The target, a DUF469 domain-containing protein: MTTQRSRRLRKKLRVDEFQEMGFDFSVELKQPLDESQADALVDAFLDEVVIPRGLEFGGWINGGFICKAGRGSATDADREAVADWFKARAEVSDANVSPLVDAWH

The starting binder, a nanobody: QLQLQESGPGLVKPSETLSLTCTVSGGSSMSDKYVYGWIRQPPGKGLEWIGHISLSGTTYYNPSLENRVTISVDTSKNQFSLKLSSVTAADTAVYYCARGYFVVSKFPRGLYYYRGQGTLVTVSS

The two are predicted to dock like this:
Amino acid sequence: MTTQRSRRLRKKLRVDEFQEMGFDFSVELKQPLDESQADALVDAFLDEVVIPRGLEFGGWINGGFICKAGRGSATDADREAVADWFKARAEVSDANVSPLVDAWH
Amino acid sequence: QLQLQESGPGLVKPSETLSLTCTVSGGSSMSDKYVYGWIRQPPGKGLEWIGHISLSGTTYYNPSLENRVTISVDTSKNQFSLKLSSVTAADTAVYYCARGYFVVSKFPRGLYYYRGQGTLVTVSS
């Protein structure tokens, strides 16, 4: 029988019931974008998906990492929303998202 | 077009400090919109994020390296730098400077940055 960590410690370490999940995504572009076009694509992504869903984003136009802003986890619905948003973009030939993975560890 | 160019010594002795500079050219000036950082790839291994800095001076470092890493920025020169202290052979790698969007409060996992071509740094006697 293993000794369980206290609730306070599990919460501090973001493990067990306090684990917080995120996911990676990748994007293939139909053609290279100049800096202005790349910024516009990322700004649209932030404004239309990331911010409205209470998420955080790190990366570039070729992909990145998504997690929940503040406490909590990104969800499979968030994974679908990200993939669907990029696939609907005229600039994008393909987009893929990873399974949910630990955002801390 | 935007260019990130690494510069610094390719050979560093064990226990010394690895010091690299990245010069940002060919595009917009350095901007609050981005973070500026460093990634490395040891021979035969995957990419490892080292850290990044915003123009406000806020830094985020890989916890495995944070005790030995300093990243700084000089906007007047369009440059940012890496210092990694107390190096060993394990620090031999291709080092890339990088720019990206990072609005993540949690440990960054993705290595999706606009990157320079990289520079090999060998730690050897």

The site centered on a target strand and loop running from Glu56 to Trp60, near helical residues both acidic (Glu35, Asp39) and nonpolar (Val42, Leu46). The binder's CDR3 loop paired with that stretch backbone to backbone, while CDR1 met the acidic residues.

None of these binders was made or tested, so structures and outcomes alike are predictions. Numbering is sequential along each chain, not an antibody scheme. Substituted residues are always the binder's, and the partners they touch are the target's.

## Variant 1: positions 106 and 113

Leucine went in place of Lys106 and isoleucine in place of Tyr113. The lysine had formed a salt bridge with target Glu20 and hydrogen bonds to the backbone of Lys68, Gly70 and Gly72; the tyrosine only grazed Trp60. The predicted effect was to weaken binding greatly. No reliable pose emerged, though leucine could not have made those polar bonds.

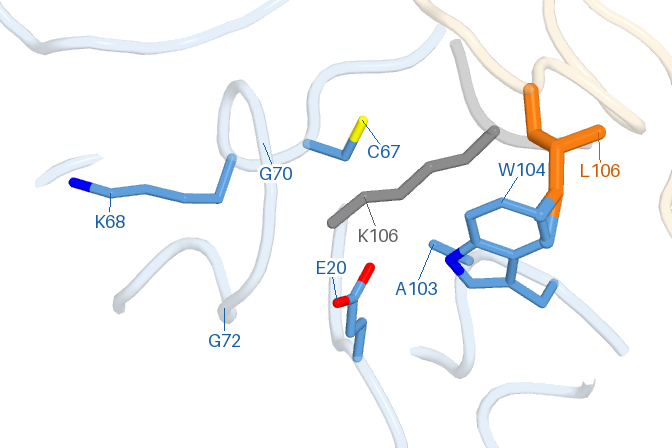
Leucine (orange) in place of Lys106 (gray), with target Glu20, Lys68 and Trp104 (blue). These views use one predicted model apiece and draw its polar contacts as dashes; the discussion ignores those that don't recur across predictions.

## Variant 2: positions 102 and 109

Consider asparagine in place of Phe102, which lay against target Gly58, and tryptophan in place of Arg109, which touched Phe65 and hydrogen-bonded to the Asp102 backbone. Together they worsened predicted binding. Asparagine made only glancing contact, and tryptophan kept Phe65 without the hydrogen bond. Either loss could have mattered.

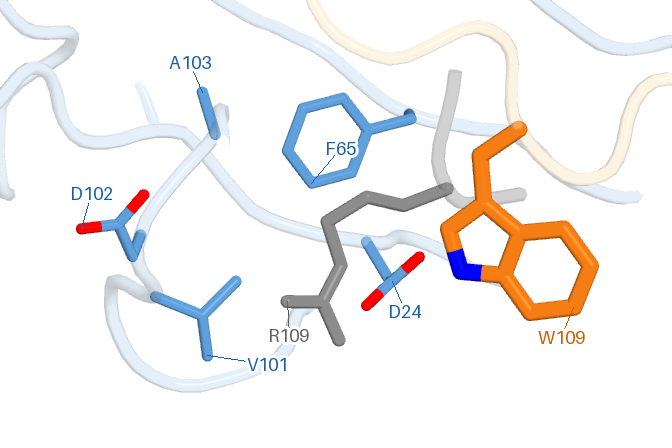
Tryptophan in place of Arg109, with target Phe65 and Asp102.

## Variant 3: positions 28, 112 and 113

This variant had asparagine in place of Ser28, phenylalanine in place of Tyr112 and tryptophan in place of Tyr113. Ser28 had hydrogen-bonded to target Glu35, and Tyr112 had paired backbones with Trp60. Predicted binding trailed that of the current lead, still the starting design. Asn28 kept its bond and Trp113 leaned on Trp60, but Phe112 lost steady contact, a plausible cost.

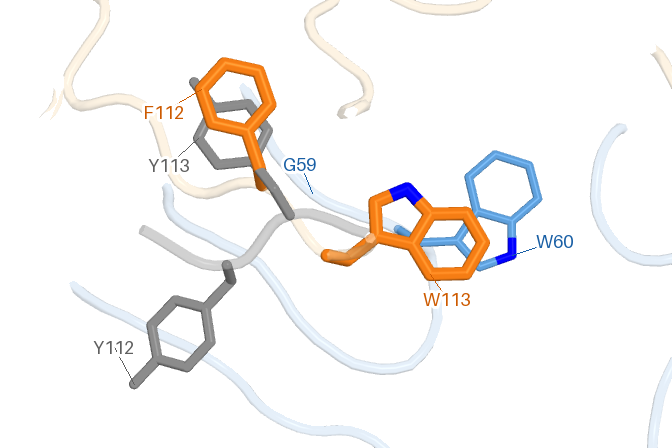
Phenylalanine and tryptophan in place of Tyr112 and Tyr113, overlaid in the new pose, with target Gly59 and Trp60.

## Variant 4: positions 101 and 102

Glutamate went in place of Tyr101 and tyrosine in place of Phe102. The original rings had covered target Val42, Phe57, Gly58 and Trp60. Here, computed binding was far weaker than the current lead's. The pose was uncertain, but a negative charge probably suited this nonpolar patch and its acidic surroundings poorly.

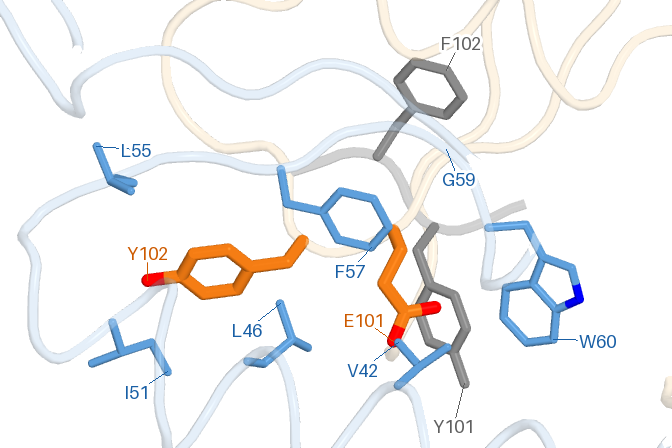
Glutamate and tyrosine in place of Tyr101 and Phe102, with target Val42, Phe57 and Trp60.

## Variant 5: positions 102 and 106

Proline in place of Phe102 and phenylalanine in place of Lys106 changed the partners of target Gly58 and Glu20. What this did to predicted binding was weaken it sharply. There was no dependable pose to inspect, though proline may have distorted the paired backbone.

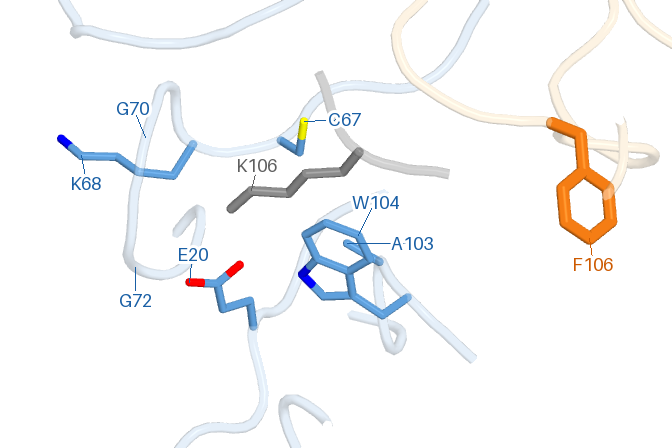
Phenylalanine in place of Lys106, overlaid on the earlier pose, with target Glu20 and Trp104.

## Variant 6: positions 105, 107 and 114

Take phenylalanine in place of Ser105, methionine in place of Phe107 and valine in place of Tyr114, where the old residues met target Glu56, Trp104 and Trp60, respectively. The set reduced modelled binding. Met107 moved to Phe65 and Ala103, and Val114 kept Trp60. Phe105 lost serine's hydrogen bonds to Glu56, possibly the main expense.

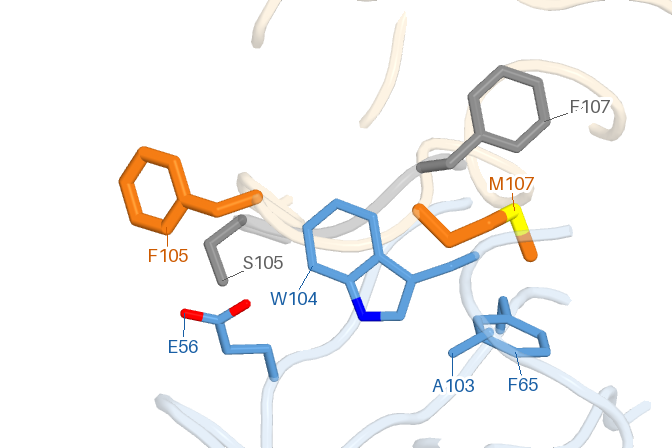
Phenylalanine and methionine in place of Ser105 and Phe107, with target Glu56, Phe65 and Trp104.

## Variant 7: positions 107 and 113

Tryptophan went in place of Phe107, which rested on target Trp104, and phenylalanine in place of the lightly engaged Tyr113. Expected binding fell behind the current lead's. Phe113 still only brushed Trp60, while Trp107 found no steady partner, perhaps because of its bulk.

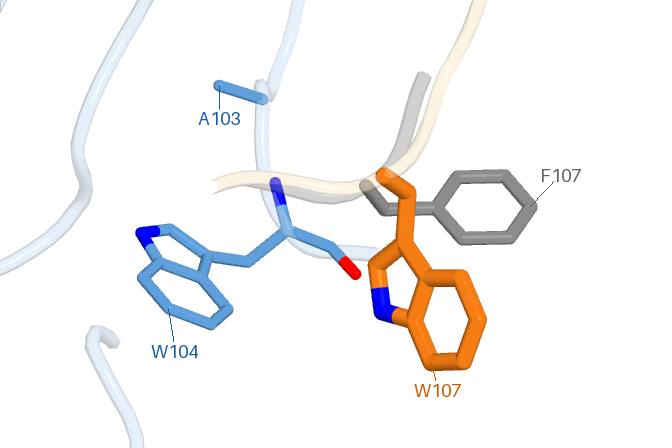
Tryptophan in place of Phe107, with target Ala103 and Trp104.

## Variant 8: positions 28, 101 and 102

Arginine went in place of Ser28, beside target Glu35, and lysines in place of Tyr101 and Phe102, which lay along Phe57 to Trp60. This variant's predicted binding was weaker. Arg28 and Lys101 gained salt bridges to Asp39 and Asp43, but packing on Phe57 and Gly58 faded. The charge pairs apparently did not repay the lost rings.

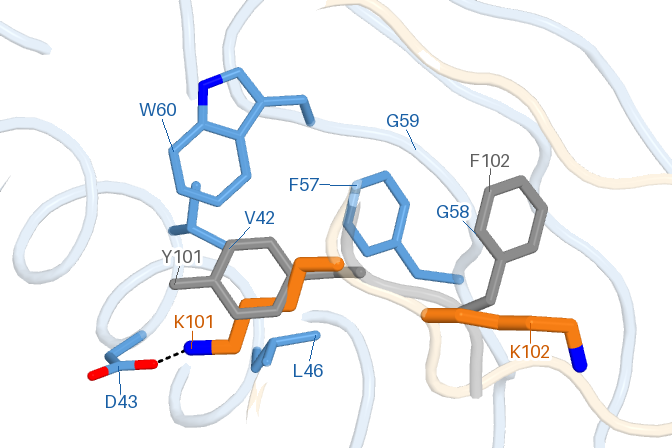
Lysines in place of Tyr101 and Phe102, with target Asp43, Phe57 and Trp60.

## Variant 9: positions 28, 112 and 114

Asparagine went in place of Ser28, threonine in place of Tyr112 and isoleucine in place of Tyr114. The serine had met target Glu35, and both tyrosines Trp60. The computed effect was to weaken binding. Ile114 held on, but the other two positions lost their hydrogen bonds, which may have outweighed new contacts outside the binding loops.

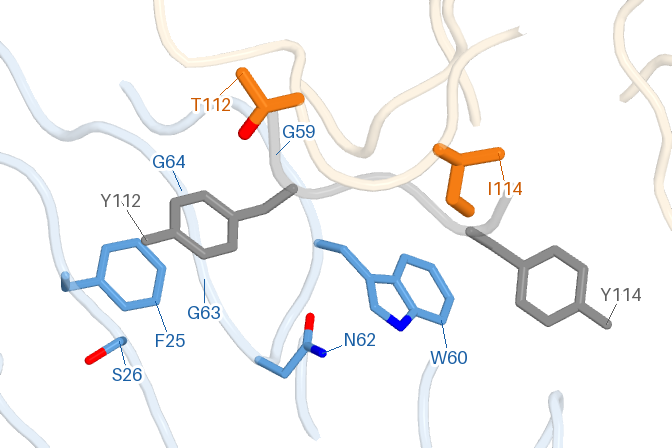
Threonine and isoleucine in place of Tyr112 and Tyr114, with target Trp60 and Asn62.

## Variant 10: positions 102 and 109

Consider asparagine in place of Phe102 again, now with tyrosine in place of Arg109, altering the partners of target Gly58, Phe65 and Asp102. The pair lowered predicted binding. As in variant 2, the Phe65 contact survived while the Gly58 packing and Asp102 hydrogen bond vanished, suggesting a shared cause.

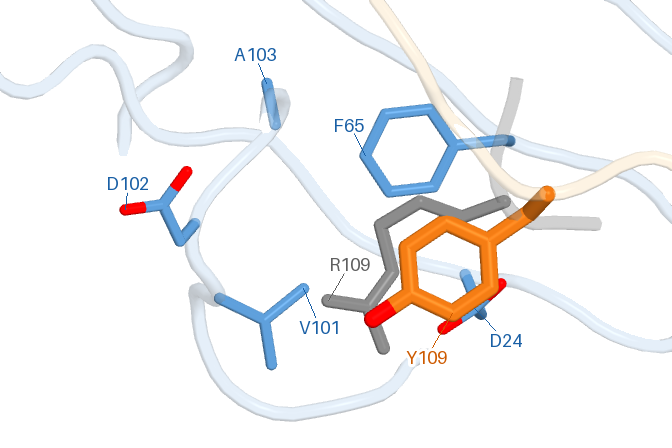
Tyrosine in place of Arg109, with target Phe65 and Asp102.

## Variant 11: positions 103, 104 and 106

This variant carried tyrosine in place of Val103, arginine in place of Val104 and phenylalanine in place of Lys106. Val103 had paired backbones with target Phe57, Val104 had rested against it, and Lys106 had bridged to Glu20. Predicted binding surpassed that of the current lead, and all three substitutions were carried forward.

The pose shifted. Tyr103 kept the backbone bond and reached target Leu46, Val50 and Ile51, Arg104 lay against Glu56 and Ala69, and Phe106 only skimmed Trp104. Covering the nonpolar helix patch plausibly helped, though no substitution was tested alone. The lysine's polar network was evidently dispensable in this pose.

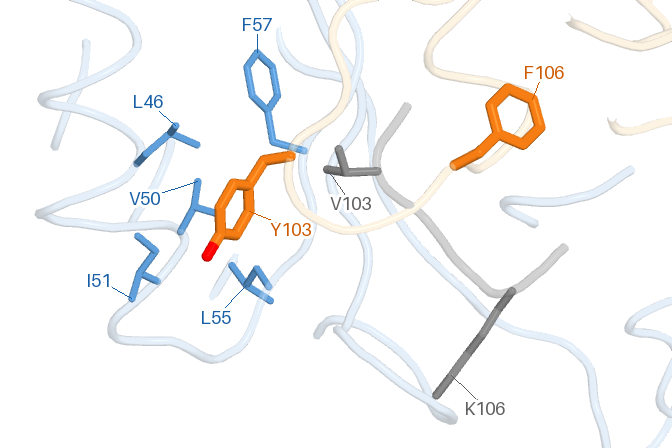
Tyrosine and phenylalanine in place of Val103 and Lys106, overlaid in the new pose, with target Leu46, Val50 and Ile51.

## Variant 12: positions 102, 108 and 113

Valine went in place of Phe102, tyrosine in place of Pro108 and asparagine in place of Tyr113. In the current lead, these positions touched target Gly58, Trp104 and a patch including Asp24 and Phe65, respectively. Here, modelled binding was far weaker. Tyr108 kept Trp104, but Val102 hardly reached the strand, Asn113 moved to Trp60, and binder Ser105 lost its bond to Glu56. A loosened hold on the strand may explain the drop.

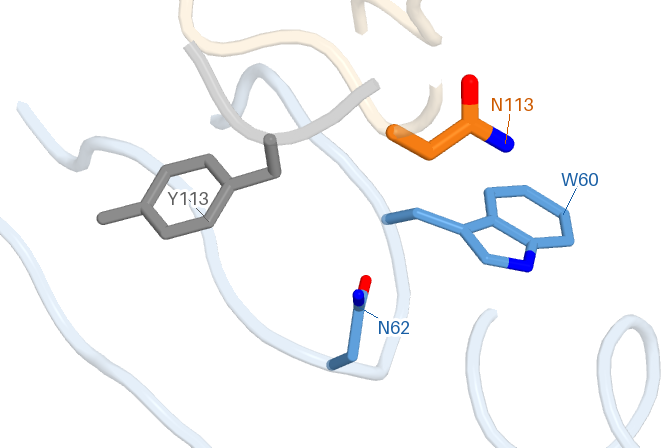
Asparagine in place of Tyr113, overlaid in the new pose, with target Trp60 and Asn62.

## Variant 13: positions 107 and 113

Histidine went in place of Phe107, which spanned target Glu56 to Gly58, Phe65 and Cys67, and glycine in place of Tyr113, which hydrogen-bonded to Asp24 and packed around it. The predicted effect was to strengthen binding, and this became the current lead.

His107 settled on target Phe65 and Ala103, and the Gly113 backbone hydrogen-bonded to Asn62. Smaller residues may have let the loop sit more comfortably, but with so much packing lost, the contacts alone do not explain the gain.

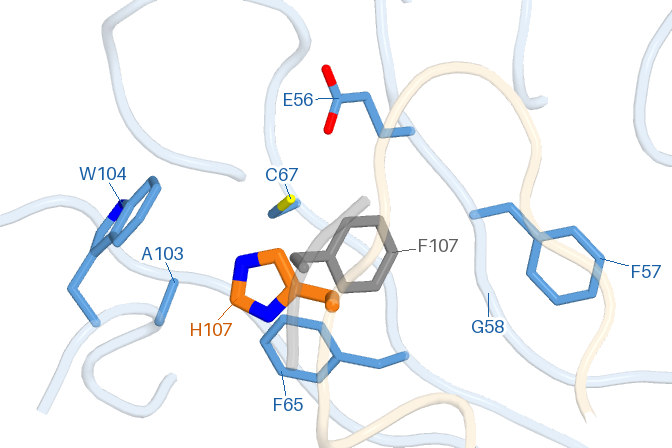
Histidine in place of Phe107, with target Glu56, Phe65 and Ala103.

## Variant 14: positions 103, 104 and 107

Take phenylalanine in place of Tyr103, asparagine in place of Arg104 and valine in place of His107, whose partners included the helix patch, Ala69 and Ala103, respectively. The trio greatly worsened expected binding. Phe103 kept the patch, Asn104 hydrogen-bonded to Glu56 but left Ala69, and Val107 kept Phe65 but left Ala103. Those departures, along with lost CDR1 contacts, may have contributed.

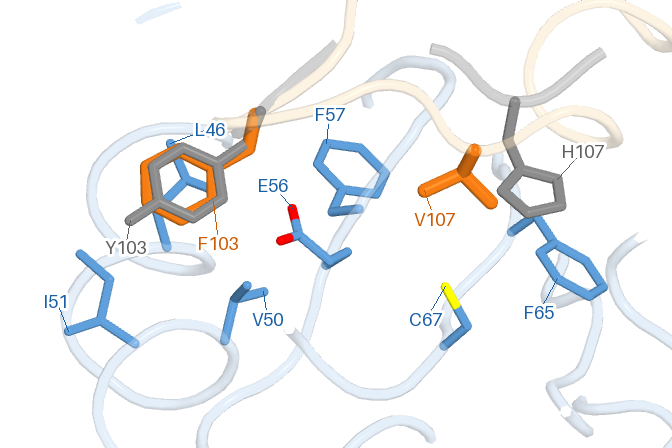
Phenylalanine and valine in place of Tyr103 and His107, with target Leu46, Ile51 and Phe65.

## Variant 15: positions 29, 103 and 104

Glycines went in place of Ser29 and Tyr103, and lysine in place of Arg104. Ser29 had no steady partner, while the others covered the target's helix patch, Glu56 and Ala69. Predicted binding fell far short of the current lead's. No trustworthy pose resulted, but removing the ring at 103 was a likely factor.

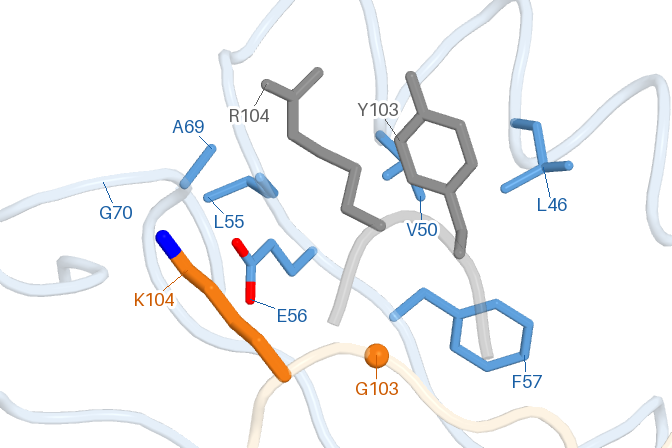
Glycine and lysine in place of Tyr103 and Arg104, overlaid on the earlier pose, with target Leu46, Glu56 and Ala69.

## Variant 16: positions 103, 109 and 110

Isoleucine went in place of Tyr103, tryptophan in place of Arg109 and asparagine in place of Gly110. Tyr103 had covered the helix patch, Arg109 by now bridged to target Asp24, and Gly110 brushed Gly58. This variant's computed binding was much weaker. The pose shifted, Ile103 landed on Glu56 and Cys67, and neither Trp109 nor Asn110 held a contact. Losing both the patch and the salt bridge probably hurt.

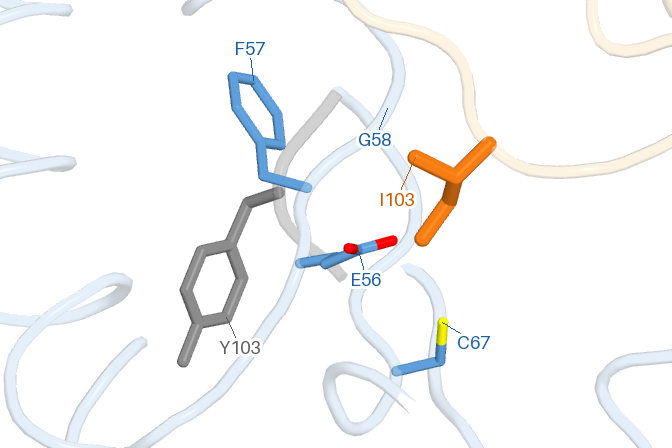
Isoleucine in place of Tyr103, overlaid in the new pose, with target Glu56 and Cys67.

## Variant 17: positions 104 and 107

Asparagine went in place of Arg104, which touched target Glu56 and Ala69, and tryptophan in place of His107, which touched Phe65 and Ala103. What they did to predicted binding was weaken it severely. Asn104 hydrogen-bonded to Glu56, and Trp107 spread over Glu56, Phe57, Cys67 and Trp104. Binder Gly113 lost its bond to Asn62, suggesting that the new contacts came at the expense of the loop's fit.

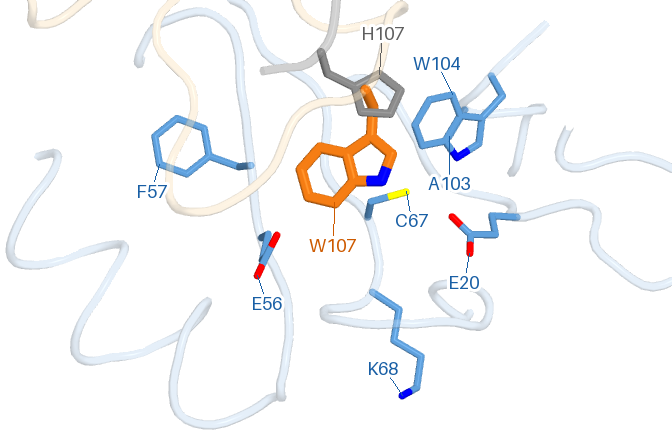
Tryptophan in place of His107, with target Glu56, Phe57, Cys67 and Trp104.

## What this target wants

The best design was variant 13, predicted to bind far better than the start. It carried Tyr103, Arg104, Phe106, His107 and Gly113.

Its sequence: QLQLQESGPGLVKPSETLSLTCTVSGGSSMSDKYVYGWIRQPPGKGLEWIGHISLSGTTYYNPSLENRVTISVDTSKNQFSLKLSSVTAADTAVYYCARGYFYRSFHPRGLYGYRGQGTLVTVSS

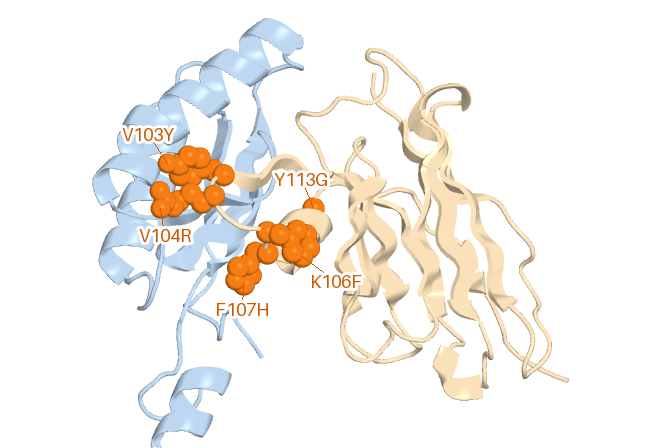
The final complex, with the target pale blue, the binder pale orange and the changed side chains as orange spheres.

The predictions favored a CDR3 that pairs its backbone with target Phe57 and Gly59 and presents aromatic rings at binder positions 101 to 103. Tyr101 covered target Leu46, Phe57 and Trp60, Phe102 lay over Gly58, and Tyr103 reached Leu46, Val50 and Ile51.

Around that core, they favored arginine at 104 against target Glu56 and Ala69, serine at 105 hydrogen-bonding to Glu56, and arginine at 109 bridging to Asp24. Histidine at 107 and glycine at 113 were favored as a pair. In CDR1, Ser28 and Lys33 complemented target Glu35 and Asp39.

The predictions disfavored variants with small or charged replacements for the core rings, aromatics at 109, tryptophan at 107 or asparagine at 104, even when new contacts appeared. Because every variant combined substitutions, each preference for a single position remains an inference.